# A nanobody against a LytTr domain protein

The starting design is a nanobody that rests all three of its binding loops, the CDRs, on a LytTr DNA-binding domain-containing protein from Bacillaceae.

Target sequence: MPVPYEEVMFLEAHNRKTWVQSERGTGTHKFTLSEVEFHLPEEMFLRCHRSYIINVNYIVEIQPDSHSTFLLVMKDGTKIPVSQTYASQFRRILSF

Starting design: EVQLVESGGGLVQTGDSLRLSCAASGSSFGFLVAAWFRQAPGKQRELVARVLSPFITNYADFAKVRFTISRDTAKQTVYLQMSSLRPEDTAVYYCAVMRRYQKYWGQGTQVTVSS

Numbering is sequential along each chain, not by antibody convention. The binder's CDR1 and CDR3 gather around the target's Ile93 and terminal Phe96, CDR2 lies along target Val56 to Ile62, and binder Arg99 and Arg100 pair with target Glu42. All structures and outcomes here are model predictions, which experiments might contradict. Each design is compared with the parent sequence, meaning the best so far.

## Arg50→Trp

Is the Arg50→Trp version a better binder? Yes, it is predicted to be, and it becomes the parent sequence. In CDR2, arginine hydrogen-bonds to the backbone of target Leu94 and Phe96. Tryptophan keeps the first bond and packs against both residues, while binder Phe37 also reaches target Phe96. A nonpolar surface probably suits this patch better than a charge.

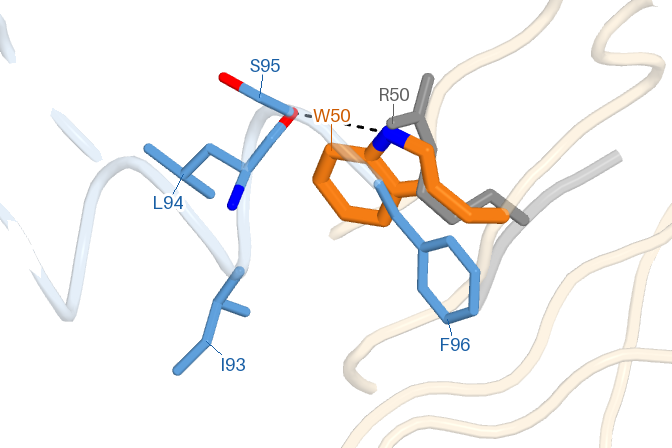
Arg50→Trp beside target Leu94 and Phe96, with the old side chain gray, the new one orange and target residues blue. Dashes in these pictures mark polar contacts in a single prediction; the discussion ignores those that don't recur across predictions.

## Ile56→Ser

Gain, loss or no change from Ile56→Ser? A large predicted loss. This CDR2 isoleucine packs against target Ile59, Glu61 and Ile62, and with serine no reliable pose emerges. A small polar group presumably cannot cover that partly hydrophobic stretch.

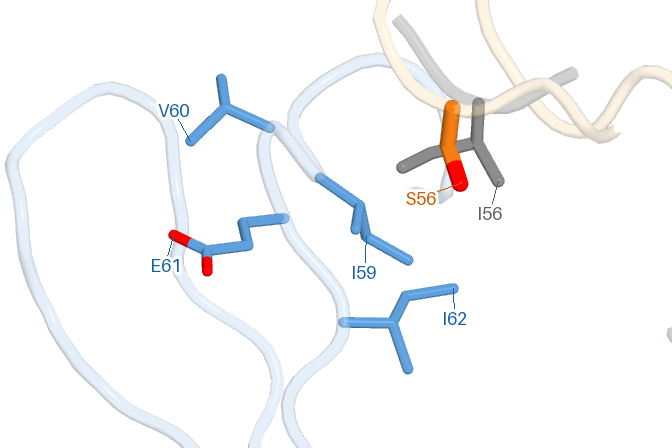
Ile56→Ser near target Ile59, Glu61 and Ile62.

## Val33→Ala and Met98→Ala

Can a design with Val33→Ala and Met98→Ala out-bind the parent sequence? In the model it can, and both replacements carry forward. Ala33 in CDR1 only grazes target Ile93 and Phe96, which valine contacts fully. Ala98 in CDR3 keeps both but gives up methionine's contact with target Arg92. Binder Leu52 now reaches target Leu94, so less bulk may allow closer seating, though neither replacement can be credited alone.

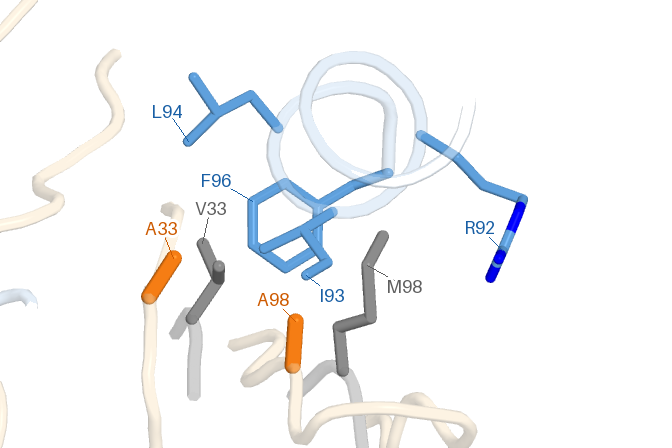
Val33→Ala and Met98→Ala around target Ile93 and Phe96.

## Ala34→Thr and Phe55→Ile

Is the binder improved by Ala34→Thr and Phe55→Ile? It appears not; predicted binding worsens. Position 34 in CDR1 still only brushes target Phe96, and position 55 in CDR2 still meets target Val60. Binder Ala98 loses target Ile93, but the responsible replacement is unclear.

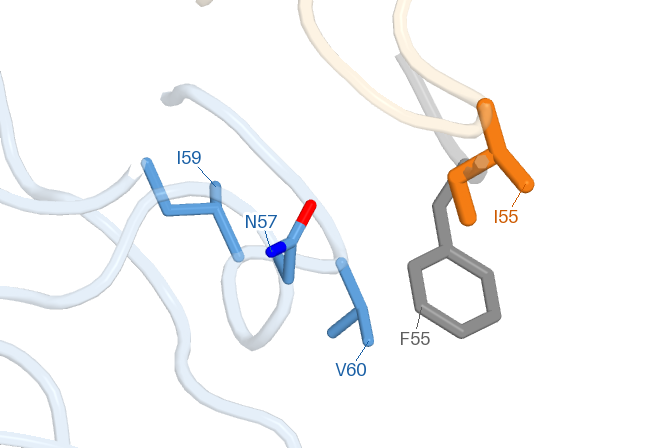
Phe55→Ile near target Asn57, Ile59 and Val60.

## Leu52→Asp

Does Leu52→Asp make a better binder? No, a far poorer one by prediction, with no trustworthy pose. This CDR2 leucine sits against target Val56 and Leu94, where burying a carboxylate would likely be costly.

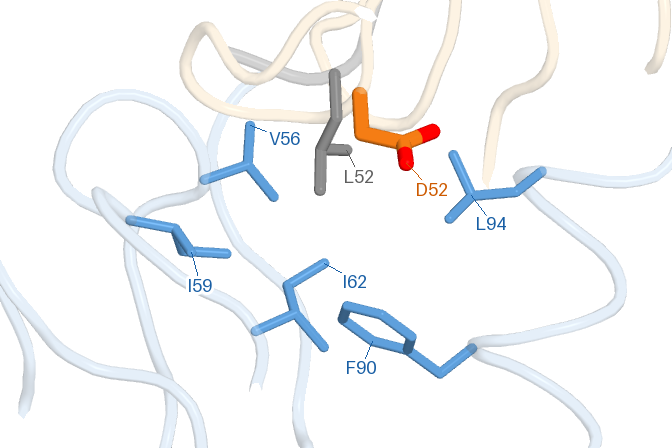
Leu52→Asp, laid onto the earlier design's pose, near target Val56 and Leu94.

## Arg100→Leu

What does Arg100→Leu bring: gain, loss or no change? No change is predicted. The CDR3 arginine touches target Glu42 and Leu46 and hydrogen-bonds to the backbone of target Phe45. Leucine instead meets target Gln89, and its backbone bonds to target Arg92, perhaps an even trade.

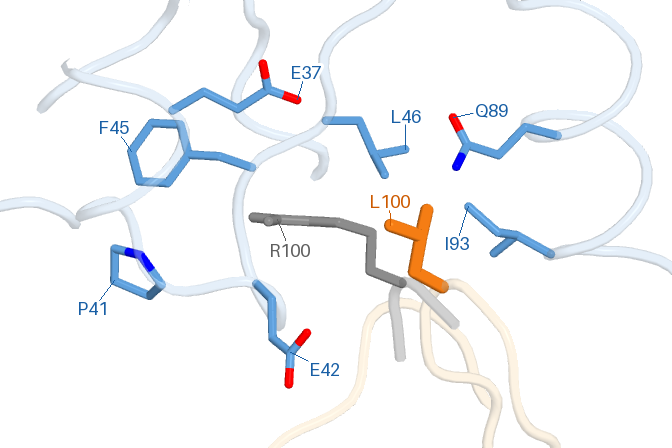
Arg100→Leu among target Glu42, Phe45, Leu46 and Gln89.

## Phe55→Tyr

Can the Phe55→Tyr design out-bind the parent sequence? No, the model has them tied. Either ring lies against target Val60, and the added hydroxyl finds no new partner.

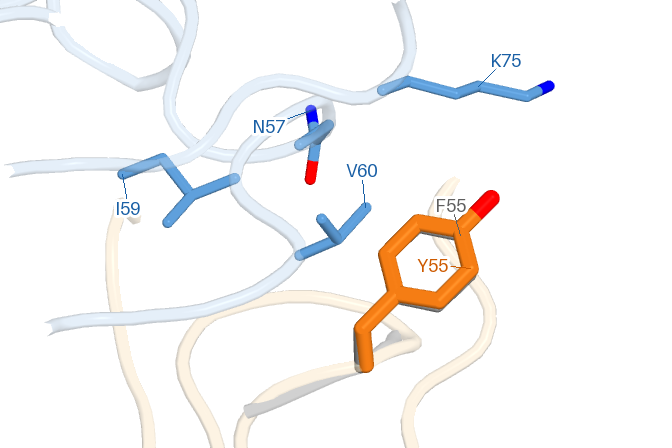
Phe55→Tyr beside target Val60.

## Phe55→Tyr and Arg99→Tyr

Does pairing Phe55→Tyr with Arg99→Tyr improve the binder? It appears not; computed binding weakens. Arg99 in CDR3, whose salt bridge in the parent sequence is with target Glu43, gives way to a tyrosine with no lasting contact. Tyr55 still meets target Val60 and is neutral alone, so losing the arginine is the likelier cause.

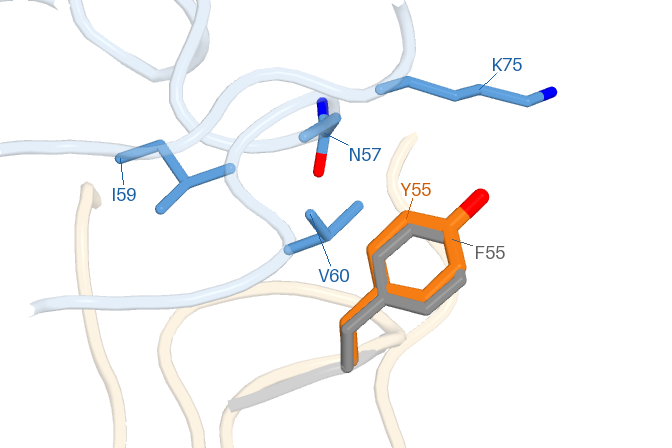
Phe55→Tyr from this pair, near target Val60 and Lys75.

## Ser53→Tyr

Is the Ser53→Tyr version the better binder? No, it is predicted to be poorer. The CDR2 serine touches target Asn57 and hydrogen-bonds to the backbone of target Ile59. Tyrosine keeps the contact but loses the bond, probably because its hydroxyl sits too far out.

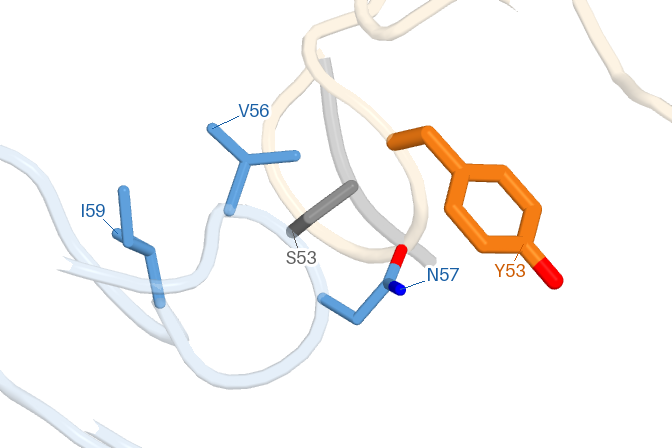
Ser53→Tyr near target Asn57 and Ile59.

## Phe31→Gln

Gain, loss or no change with Phe31→Gln? A large loss, the model says. Both side chains merely skim target Glu43, and although binder Trp105 loses target Phe96, the contacts hardly explain the drop. The ring may support the shape of CDR1.

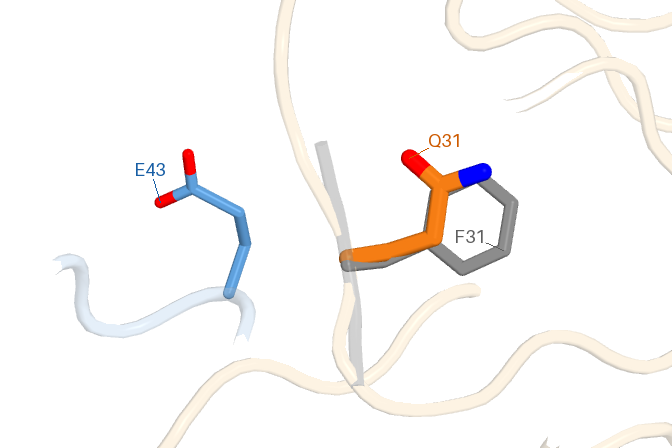
Phe31→Gln near target Glu43.

## Trp50→Val

Can Trp50→Val beat the parent sequence? No, it ties in predicted binding. Valine keeps target Phe96 while giving up target Leu94, suggesting that nonpolar character matters more here than size.

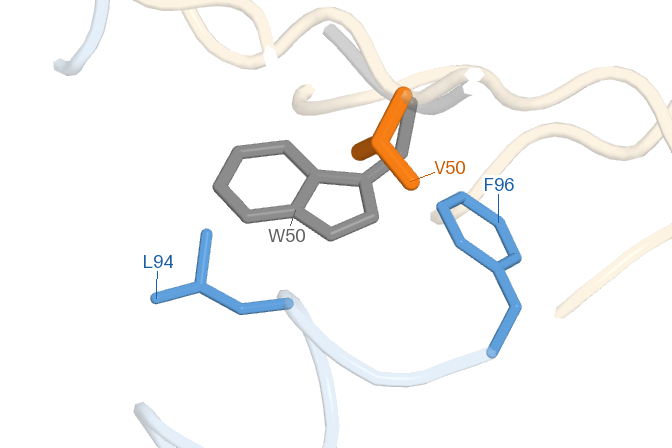
Trp50→Val beside target Leu94 and Phe96.

## Phe55→Trp

Is the binder improved by Phe55→Trp? It appears so in the model, and this becomes the parent sequence. Phenylalanine reaches only target Val60, whereas tryptophan adds target Tyr58 and Lys75. The broader ring plausibly spans surface that smaller side chains leave uncovered.

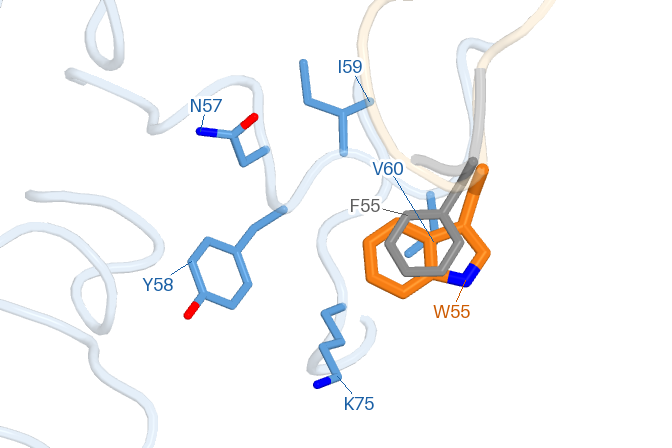
Phe55→Trp against target Tyr58, Val60 and Lys75.

## Pro54→Gln and Arg100→Leu

Do Pro54→Gln and Arg100→Leu make a better binder? No, the two designs are predicted to be on par. Proline in CDR2 grazes target Asn57, and glutamine holds no steady contact. Leu100 again exchanges target Glu42, Phe45 and Leu46 for Gln89. Both positions seem tolerant.

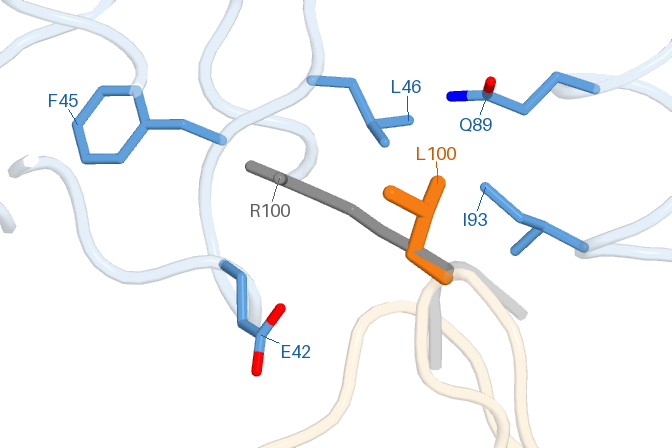
Arg100→Leu among target Glu42, Leu46 and Gln89.

## Gly30→Met

Is Gly30→Met a gain, a loss or neither? Neither, by prediction. Glycine in CDR1 scarcely reaches target Glu43, while methionine packs against target Pro41, Glu43 and Met44. Ordering a flexible side chain may cost what these contacts earn.

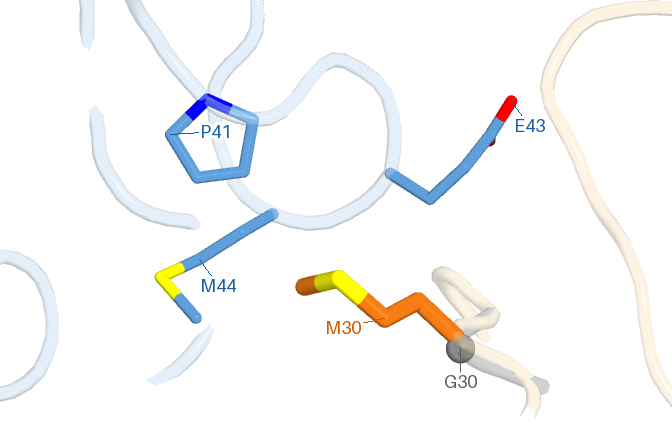
Gly30→Met beside target Pro41, Glu43 and Met44.

## Trp55→Glu

Can the Trp55→Glu design out-bind the parent sequence? No, it falls short in the model. Glutamate keeps target Val60 but loses Tyr58 and Lys75, forming no salt bridge with that lysine. The site seems to reward a broad ring over a complementary charge.

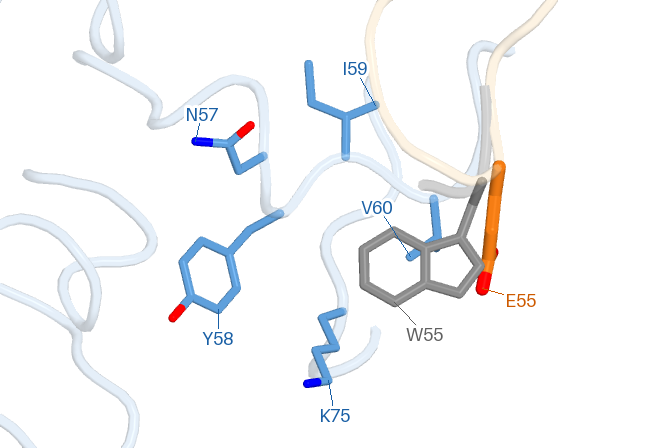
Trp55→Glu near target Tyr58, Val60 and Lys75.

## Val97→Thr and Arg99→Ile

Do Val97→Thr and Arg99→Ile, both in CDR3, improve the binder? Apparently not; predicted binding worsens. Position 97 stays at the fringe of target Phe96. Ile99 touches target Glu42 and Glu43 but cannot reproduce arginine's salt bridge to Glu42. That may explain the loss, though threonine could contribute.

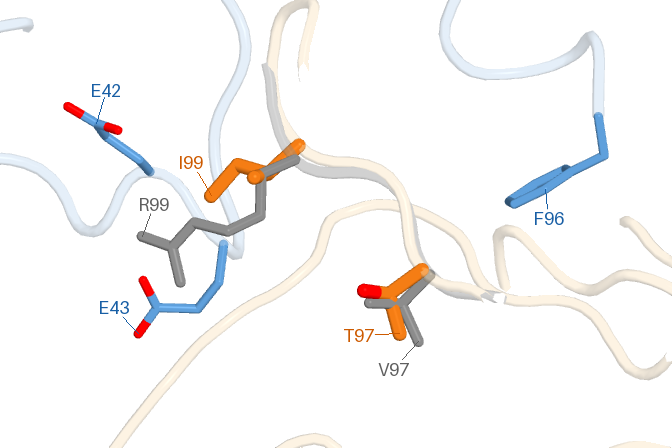
Val97→Thr and Arg99→Ile near target Glu42, Glu43 and Phe96.

## Ser53→Ala and Ala98→Asp

Is the version with Ser53→Ala and Ala98→Asp a better binder? No, it is predicted to be far poorer. Ala53 lacks the hydroxyl that bonds to the backbone of target Ile59, and Asp98 puts a charge where alanine meets target Ile93 and Phe96. Either could be costly, and this design cannot separate them.

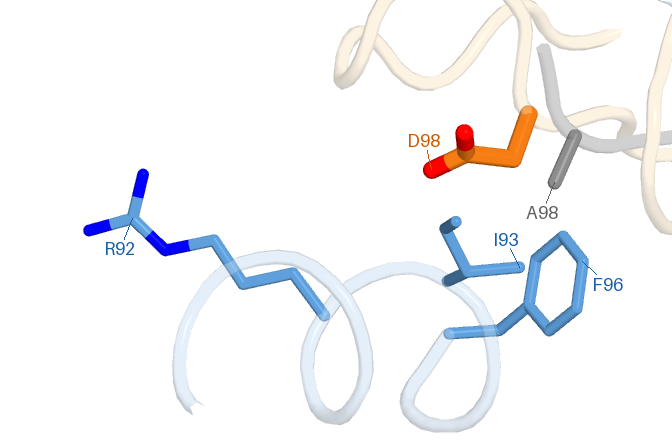
Ala98→Asp against target Ile93 and Phe96.

## Ser53→Leu

Gain, loss or no change from Ser53→Leu? A large computed loss. Leucine touches target Asn57 and Ile59 but cannot make serine's hydrogen bond, and binder Trp55 loses target Tyr58 and Lys75. Every design lacking Ser53 fares worse, which points to a need for its short reach and hydroxyl.

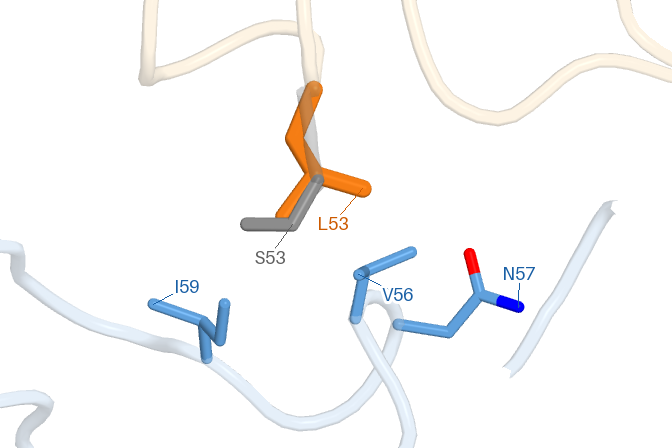
Ser53→Leu near target Asn57 and Ile59.

## What the predictions favor

The best design carries Val33→Ala, Arg50→Trp, Phe55→Trp and Met98→Ala. It is predicted to bind far better than the starting design, with a confidently modelled interface.

Final design: EVQLVESGGGLVQTGDSLRLSCAASGSSFGFLAAAWFRQAPGKQRELVAWVLSPWITNYADFAKVRFTISRDTAKQTVYLQMSSLRPEDTAVYYCAVARRYQKYWGQGTQVTVSS

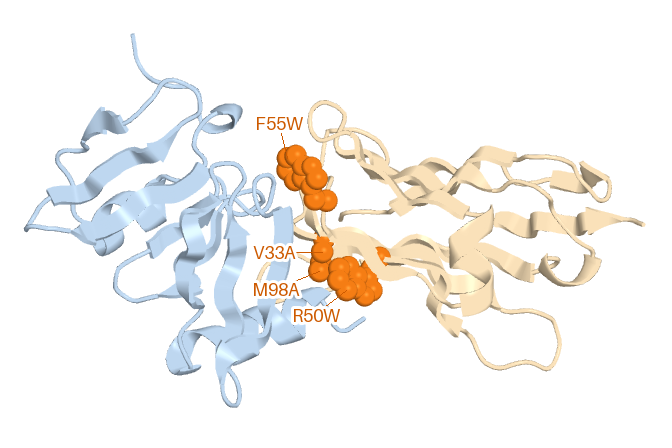
The whole final complex, with the target pale blue, the binder pale orange and side chains that differ from the start as orange spheres.

Around target Ile93, Leu94 and Phe96, the predictions favor a nonpolar binder surface: tryptophan or valine at 50, and alanines at 33 and 98, tested as a pair. Along target Val56 to Ile62, they favor hydrophobic Leu52 and Ile56, the small hydrogen-bonding Ser53, and a broad Trp55 that also reaches target Lys75. Binder Phe31 is worth keeping despite its scant contact, as is, less certainly, Arg99 opposite the target's glutamates. Binder positions 30, 54 and 100 accept the replacements tried without predicted benefit.

The predictions weigh against negative charge at binder positions 52, 55 and probably 98, bulk at 53, and trading Phe31 or Ile56 for a polar side chain.